# Reading the interface between a minibinder and a thioredoxin domain

We start with a helical minibinder of 94 residues, which lays its second helix against a eukaryotic thioredoxin domain-containing protein.

Here is the target: MIGTVIQPLKGLEFIKGEEFVIGGPIEEGKNKVLVVEFWATWCPPCRTSIPHITEVAHKYKTKDVTIVGVTNEQDENTVKNFVEDMGDKMDYTVAIDLERSARNALFVPSKASGIPTAFILENNKVVWFGHPMDPAFEQTLDQSASRASARAGSEQGGEEDL

And here is the starting design: SERERRVRRIAREILRELERLFREFLRTENIGAFIFDVMQHIHSAGFKDFAPRDQREIERILEDADRDIAAGRDKREIAEKLYRRLRRVFRRLA

Here is the predicted structure of the unmutated complex.
Amino acid sequence: MIGTVIQPLKGLEFIKGEEFVIGGPIEEGKNKVLVVEFWATWCPPCRTSIPHITEVAHKYKTKDVTIVGVTNEQDENTVKNFVEDMGDKMDYTVAIDLERSARNALFVPSKASGIPTAFILENNKVVWFGHPMDPAFEQTLDQSASRASARAGSEQGGEEDL
Amino acid sequence: SERERRVRRIAREILRELERLFREFLRTENIGAFIFDVMQHIHSAGFKDFAPRDQREIERILEDADRDIAAGRDKREIAEKLYRRLRRVFRRLA
């Protein structure tokens, strides 16, 4: 699972936040580091993790990190109402995996034992997955964000010199 | 009543899907996918239509499975126990 490059995923409906294609083209300064977090409205441990994920999303908002919470729940109104009820406690991108493409590309191959499970991707490559409350989540995310910034600086300076 | 007929129909649908998902587990041994799909289907099919005590029983069965996973217990035993306990509940409701 670690080291897998994710191809563009289809069939996600974004209900909060800016729409983008998971596994799609990486734009300069955007989505170089992506967190995909699997959750559901009926999942008590997921609800406990949500405020922490919001804190992480806010902390890394200016560092080319995007966080998207993905659920397989098909009832859009159920998910929208839950997000609205959570208010400020749940403030990051949220999408519904209508065609199960994220599930099949990430959750199933990882053999994760349950939800919540977060994946960290660098340029669409899986570098870590685990529980979002695990200290290793934020530790790894910080390293990924640092690498993304270092590559940007290196590419600007190194490529132009012969 | 209409409610009783609806609950019976939902319970029968869950029983069919539960069996299909358990057969898939026997092939893949992917406990996370099994539990994820089971919980997703129960909630999608009509979990809120069941009586509160039945909802609590279903929740307890799922919580026990999560606890067994965290304890490092055998995946096949966890899945078999989960399947058997949920099947008993939904057979009673059907």
């Amino acid at each position: 699972m670690i080291g897998t490059v994710i191809q563009p995923l289809k069939g996600l409906e974004f209900i909060k936040g800016e729409e983008f294609v998971i596994g799609g083209p990486i734009e300069e300064g955007k989505n170089k580091v992506l967190v995909v977090e699997f959750w559901a409205t009926w999942c008590p441990p997921c609800r406990t993790s949500i405020p922490h994920i919001t804190e992480v999303a806010h902390k890394y908002k200016t560092k080319d990190v995007t966080i998207v919470g993905v659920t397989n729940e098909q009832d859009e109104n159920t998910v929208k109402n839950f997000v609205e009820d959570m208010g400020d406690k749940m403030d990051y991108t949220v999408a519904i995996d209508l065609e199960r493409s994220a599930r099949n590309a990430l959750f199933v191959p990882s053999k994760a034992s349950g939800i919540p499970t977060a994946f960290i991707l660098e340029n669409n490559k899986v570098v870590w997955f685990g529980h979002p409350m695990d200290p290793a989540f934020e530790q790894t995310l910080d390293q990924s964000a640092s690498r993304a910034s270092a590559r940007a600086g290196s590419e600007q300076g190194g490529e132009e010199d012969l | 009543s209409e409610r009783e007929r609806r609950v019976r129909r939902i319970a029968r649908e869950i029983l069919r899907e539960l069996e299909r998902l358990f057969r898939e587990f026997l092939r893949t041994e992917n406990i996370g996918a099994f539990i994820f799909d089971v919980m997703q289907h129960i909630h999608s099919a009509g979990f809120k239509d069941f009586a509160p005590r039945d909802q609590r029983e279903i929740e307890r069965i799922l919580e026990d499975a999560d606890r067994d996973i965290a304890a490092g217990r055998d995946k096949r035993e966890i899945a078999e126990k989960l399947y058997r306990r949920l099947r008993r509940v939904f057979r009673r409701l059907a």

Every structure and outcome we discuss comes from computational prediction, and real binding may be different.

Let's walk along that helix. Just before it begins, the binder's N30 hydrogen bonds to the backbone of the target's V108. The binder's F36 then rests against target residues N72, R103, F107 and I115, while its D37 forms a salt bridge with R103. Further along, the binder's M39 and H43 lean on W42, a tryptophan in a target loop. Between them, Q40 lies against the target's N72 and E73, with a hydrogen bond to the E73 backbone.

We compare each mutant with the best design so far, which we call the current lead.

## Around the target's F107 and S113

Our first mutant carries A33W, early in the binder's second helix. Due to this edit, the predicted interaction is severely undermined. The alanine only grazes the target's R103, F107 and V108, and with tryptophan in its place the binder cannot be positioned reliably. Light contact can look like spare room, but the likely reading is that the target's helix passes too close for a double ring.

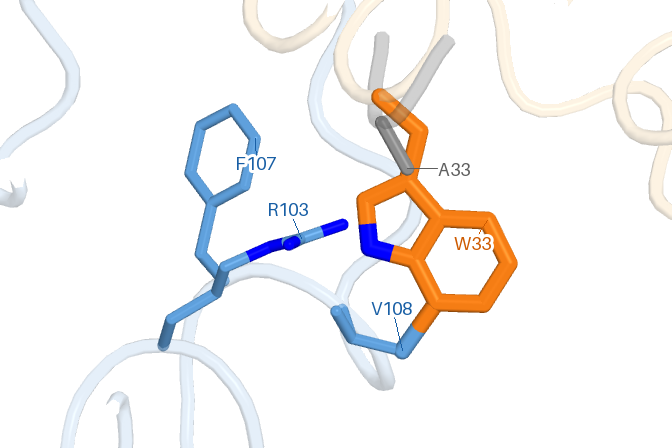
The A33W edit beside R103, F107 and V108, with the old side chain in gray, the new one in orange and the target's residues in blue. Each close-up shows one of several predicted models, with close polar atoms joined by dashes; only those that persist from model to model count as bonds in the text.

At the same position we have A33Y, and the predicted change in binding is a large decrease. Alanine's light touch on the target helix again gives way to an uncertain placement. Tyrosine is smaller than tryptophan, though presumably still too large here, and we keep the alanine.

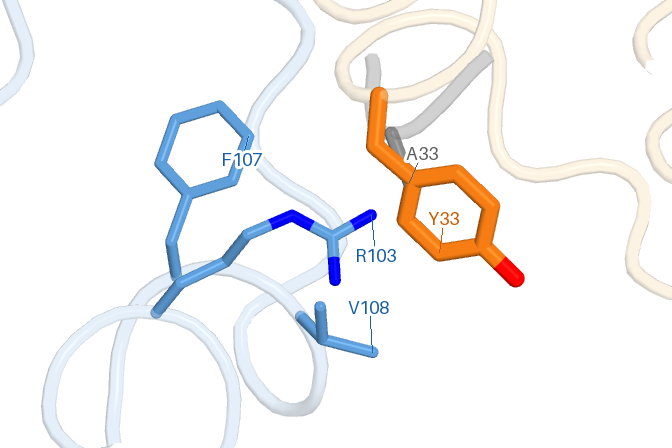
The A33Y edit with the target's R103, F107 and V108.

Now take I69Y, on the binder's third helix. What this mutant does to modelled binding is reduce it sharply. The isoleucine just brushes the target's S113, and the tyrosine version yields no trustworthy arrangement to inspect. A rigid ring may fit poorly beside that loop. The starting design remains the current lead.

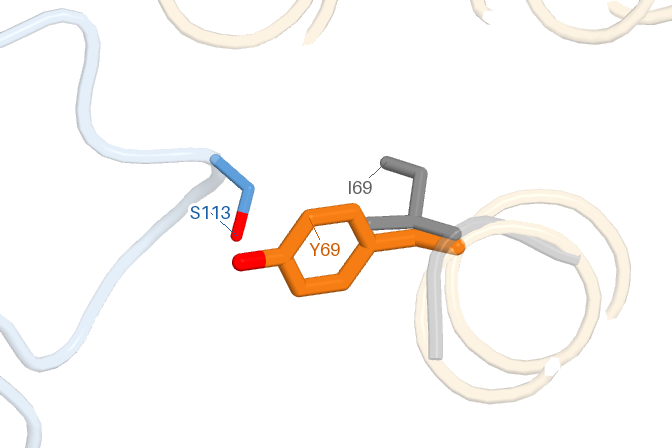
The I69Y edit near the target's S113, with the mutant laid onto the earlier design's pose.

## The target loops at Q74 and W42

Back on the binder's second helix, we come to S44D. After this edit, the binder is expected to hold the target more tightly than the current lead does. The serine has no lasting contact, whereas the aspartate just reaches the target's N72, E73 and Q74. These contacts are light, but a longer side chain that accepts hydrogen bonds plausibly suits this polar loop, even with the acidic E73 nearby. We carry D44 forward.

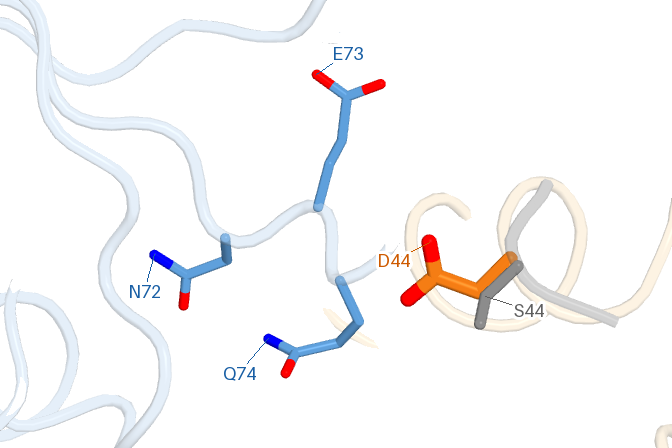
The S44D edit with the target's N72, E73 and Q74.

For the M39A mutant, on the same helix, predicted affinity rises relative to the current lead. Methionine sits against the target's W42, and so does alanine, so the contacts alone don't explain the gain. Perhaps a methyl group lets the helix settle against the indole ring without having to confine a long, flexible chain. A39 joins D44 in the current lead.

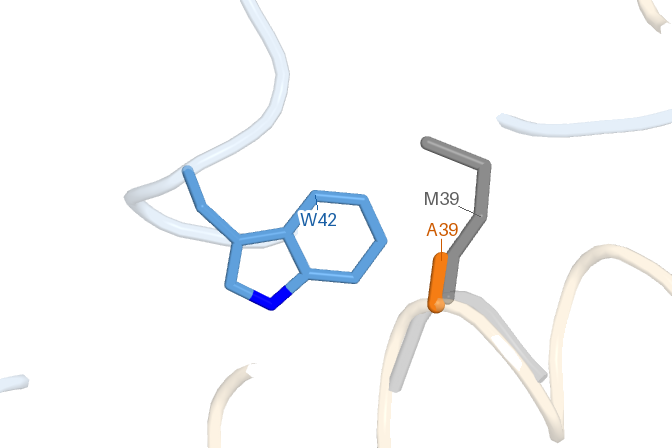
The M39A edit beside the target's W42.

## The binder's second helix and its flanking loops

Next is G32Y, near the start of the binder's second helix. With this edit, the computed interaction is badly undermined. The glycine skims the target's F107, A112 and S113, while the tyrosine mutant finds no dependable position on the target. Since glycine comes within reach of that surface with no side chain at all, we can infer that there is little space for a ring. G32 stays.

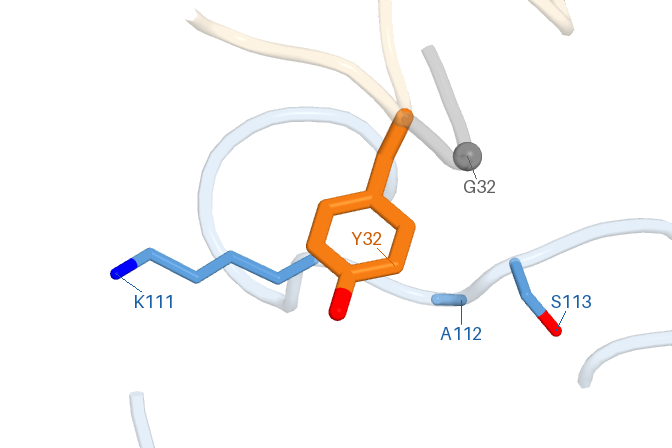
The G32Y edit with the target's K111, A112 and S113.

In the binder loop beyond this helix we have K48R, for which the predicted change in binding is essentially none. Lysine makes glancing contact with the target's T78, and arginine has no regular partner. The edit preserves the positive charge at what seems to be a peripheral position, and we leave it behind.

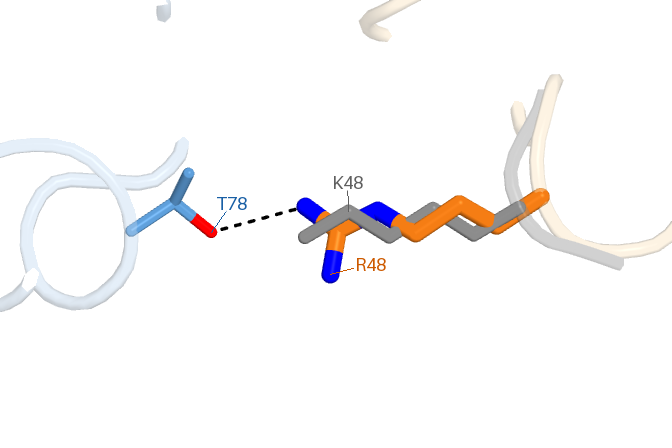
The K48R edit near the target's T78.

That brings us to F36V, in the middle of the binding face. What this mutant does to predicted binding, relative to the current lead, is improve it. Phenylalanine contacts the target's N72, R103, F107 and I115. Valine gives up N72 and R103, keeps the hydrophobic F107 and I115, and picks up G114. Elsewhere, the binder's I31 now settles against the target's S113.

Notice that shrinking one side chain brings another into contact. This suggests that the compact valine lets the helix sit more snugly along the target loop from S113 to I115. The current lead now carries V36, A39 and D44.

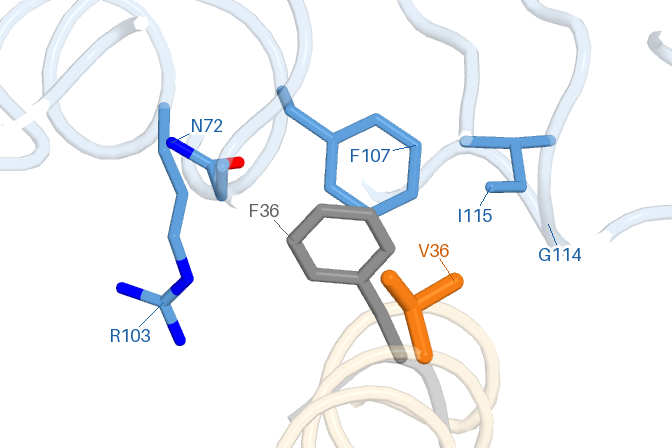
The F36V edit among the target's N72, R103, F107, G114 and I115.

Consider N30D, in the binder loop leading into the helix. After this edit, the modelled binder holds on more loosely than the current lead does. Asparagine hydrogen bonds to the backbone of the target's V108 and rests against K111. Aspartate only skirts V108, K111 and A112, and the contact between the binder's I31 and the target's S113 is lost too.

These side chains have nearly the same shape, but the amide can donate a hydrogen bond to a backbone carbonyl and the carboxylate cannot. That probably accounts for the result, and we keep N30.

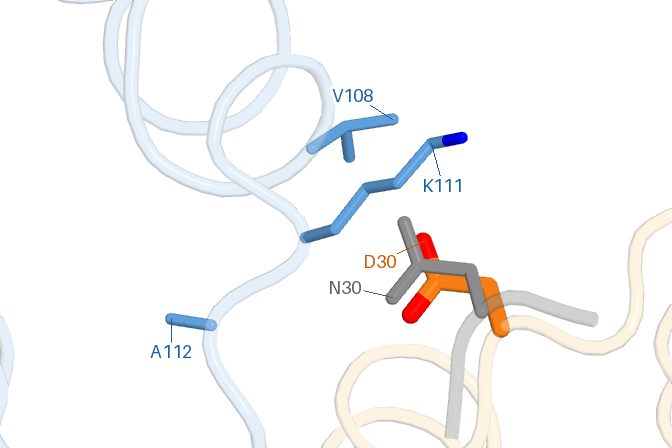
The N30D edit with the target's V108, K111 and A112.

## Opposite the target's S113 and W42

For the I69M mutant, on the binder's third helix, computed affinity stays level. In the current lead, isoleucine now lies properly against the target's S113. Methionine does the same, although the binder's I31 loses its own contact with that serine. A flexible hydrophobic chain seems acceptable here, where tyrosine in the starting design is not. With no clear gain, I69 remains.

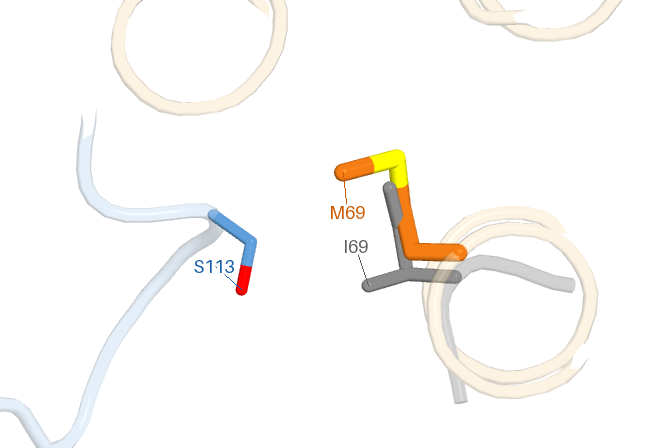
The I69M edit beside the target's S113.

Now we have H43L, on the binder's second helix. Due to this edit, the predicted interaction is weakened. Histidine and leucine both lie against the target's W42, but contacts shift elsewhere. The binder's T28 gains a backbone hydrogen bond to the target's K111, and the binder's V36 trades the target's G114 for W42.

So new contacts need not add up to a better design. Histidine's flat, polar ring may suit the tryptophan better than a branched aliphatic chain does, and we retain H43.

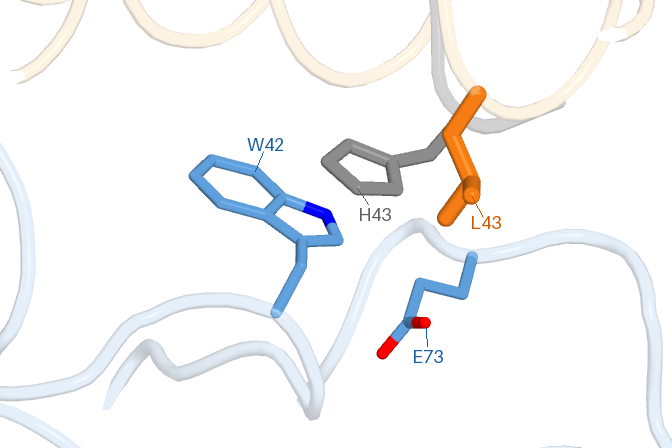
The H43L edit with the target's W42 and E73.

## Across the binder's helices

On the binder's third helix we come to D66A, and the expected change in binding is negligible. Neither aspartate nor alanine keeps up any contact with the target, so this negative charge appears to contribute little to the interface. The current lead is unchanged.

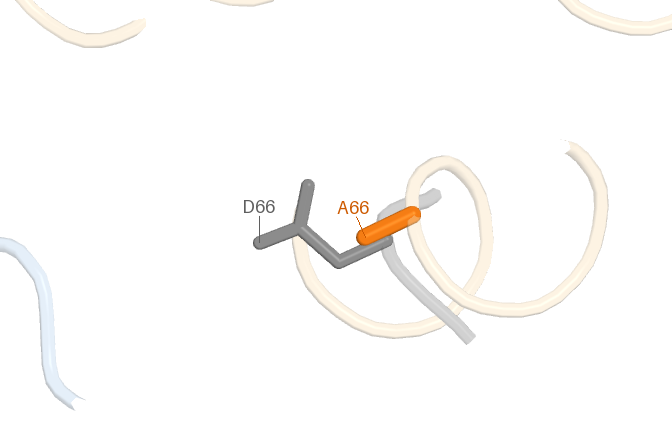
The D66A edit, with no target residue close enough to be drawn.

The binder's first helix carries our next edit, F22Y. What this mutant does to predicted binding is essentially nothing. Neither ring engages the target, which presumably leaves the added hydroxyl without a partner across the interface. We stay with F22.

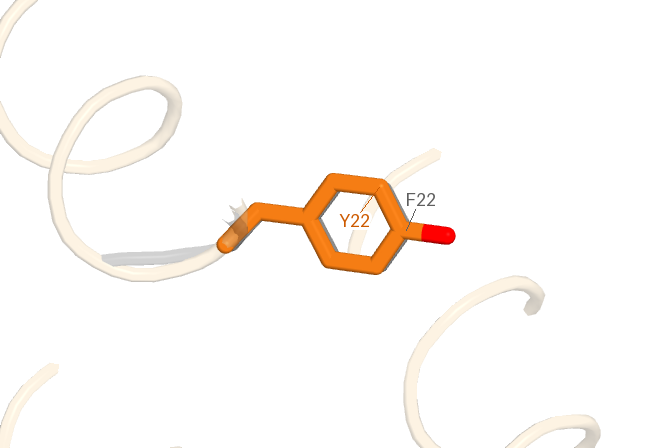
The F22Y edit, with no target residue near enough to appear.

On the second helix, we turn to A33F. After this edit, the binder is predicted to hold on far more loosely than the current lead does. Alanine lightly touches the target's R103, F107 and A112. Phenylalanine, for all its extra surface, makes only faint contact with R103, F107 and V108.

Those contacts don't explain so large a loss. Taken with tryptophan and tyrosine, however, the result suggests that aromatic bulk here keeps the helix from seating well, even when the ring has no polar group. A33 stays.

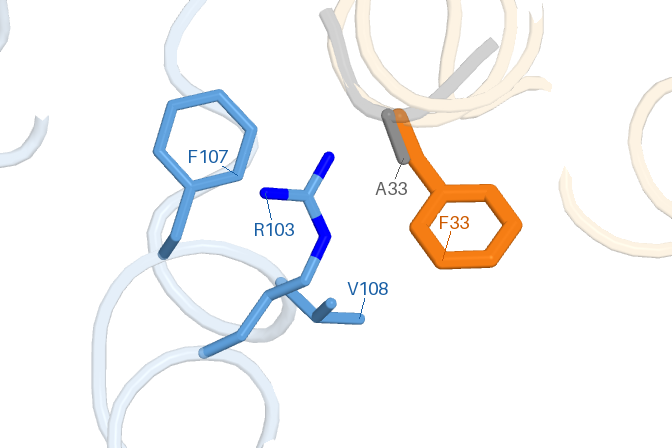
The A33F edit with the target's R103, F107 and V108.

For the D66R mutant, on the binder's third helix, predicted affinity stays about level. Aspartate has no consistent target contact, while the longer arginine just reaches the target's P44. Meanwhile, the binder's I31 and I69 both lose their packing against the target's S113, apparently at little net cost. We don't carry this edit forward.

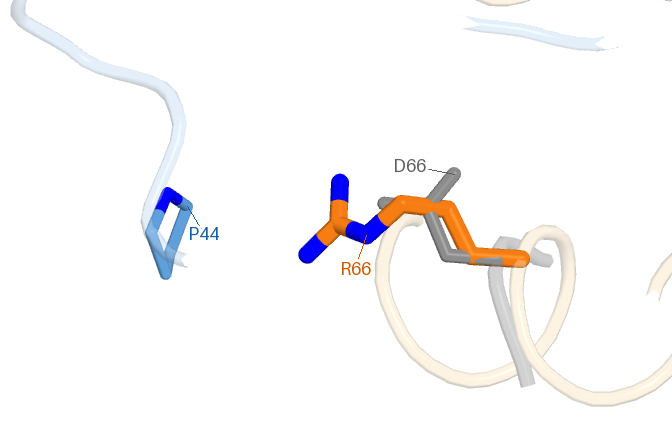
The D66R edit near the target's P44.

## The whole interface

The best design overall combines F36V, M39A and S44D. It is predicted to bind far better than the starting design, and its interface is modelled with confidence.

Here is its sequence: SERERRVRRIAREILRELERLFREFLRTENIGAFIVDVAQHIHDAGFKDFAPRDQREIERILEDADRDIAAGRDKREIAEKLYRRLRRVFRRLA

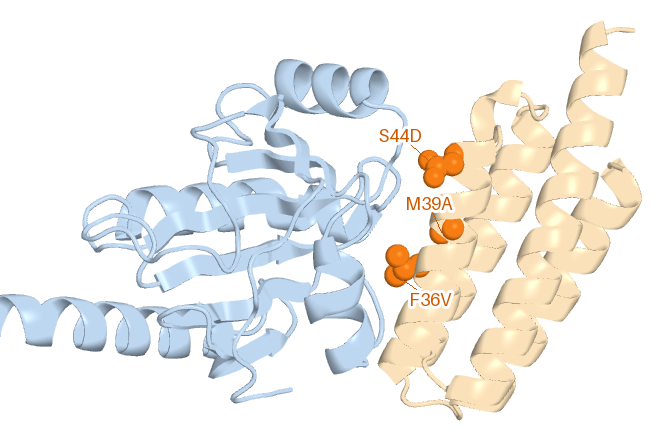
The whole final complex, with the target in pale blue, the binder in pale orange and the side chains changed by F36V, M39A and S44D as orange spheres.

In this complex, the binder's D44 rests against the target's Q74 and hydrogen bonds to its backbone. The binder's Q40 now hydrogen bonds to the target's W42 and lies against both W42 and E73. The salt bridge from the binder's D37 to the target's R103 persists, although no mutant tests D37 or Q40 directly.

So what does this target want from a binder? The predictions favor a helix with compact side chains at the centre of its binding face: valine at 36 against the target's F107, G114 and I115, and alanine at 39 against W42, with histidine preferred to leucine at 43. At the ends they favor particular polar groups, with a hydrogen bond donor at 30 for the target's V108 backbone and aspartate at 44 for the Q74 loop. The binder's I31 and I69 cover the target's S113, and methionine also serves at 69.

Binder positions 22, 48 and 66 look indifferent to the edits tried. What the predictions argue against is swapping the amide at 30 for a carboxylate and, most strongly, placing aromatic bulk at 32, 33 or 69, where a light contact with the target need not mean room to grow.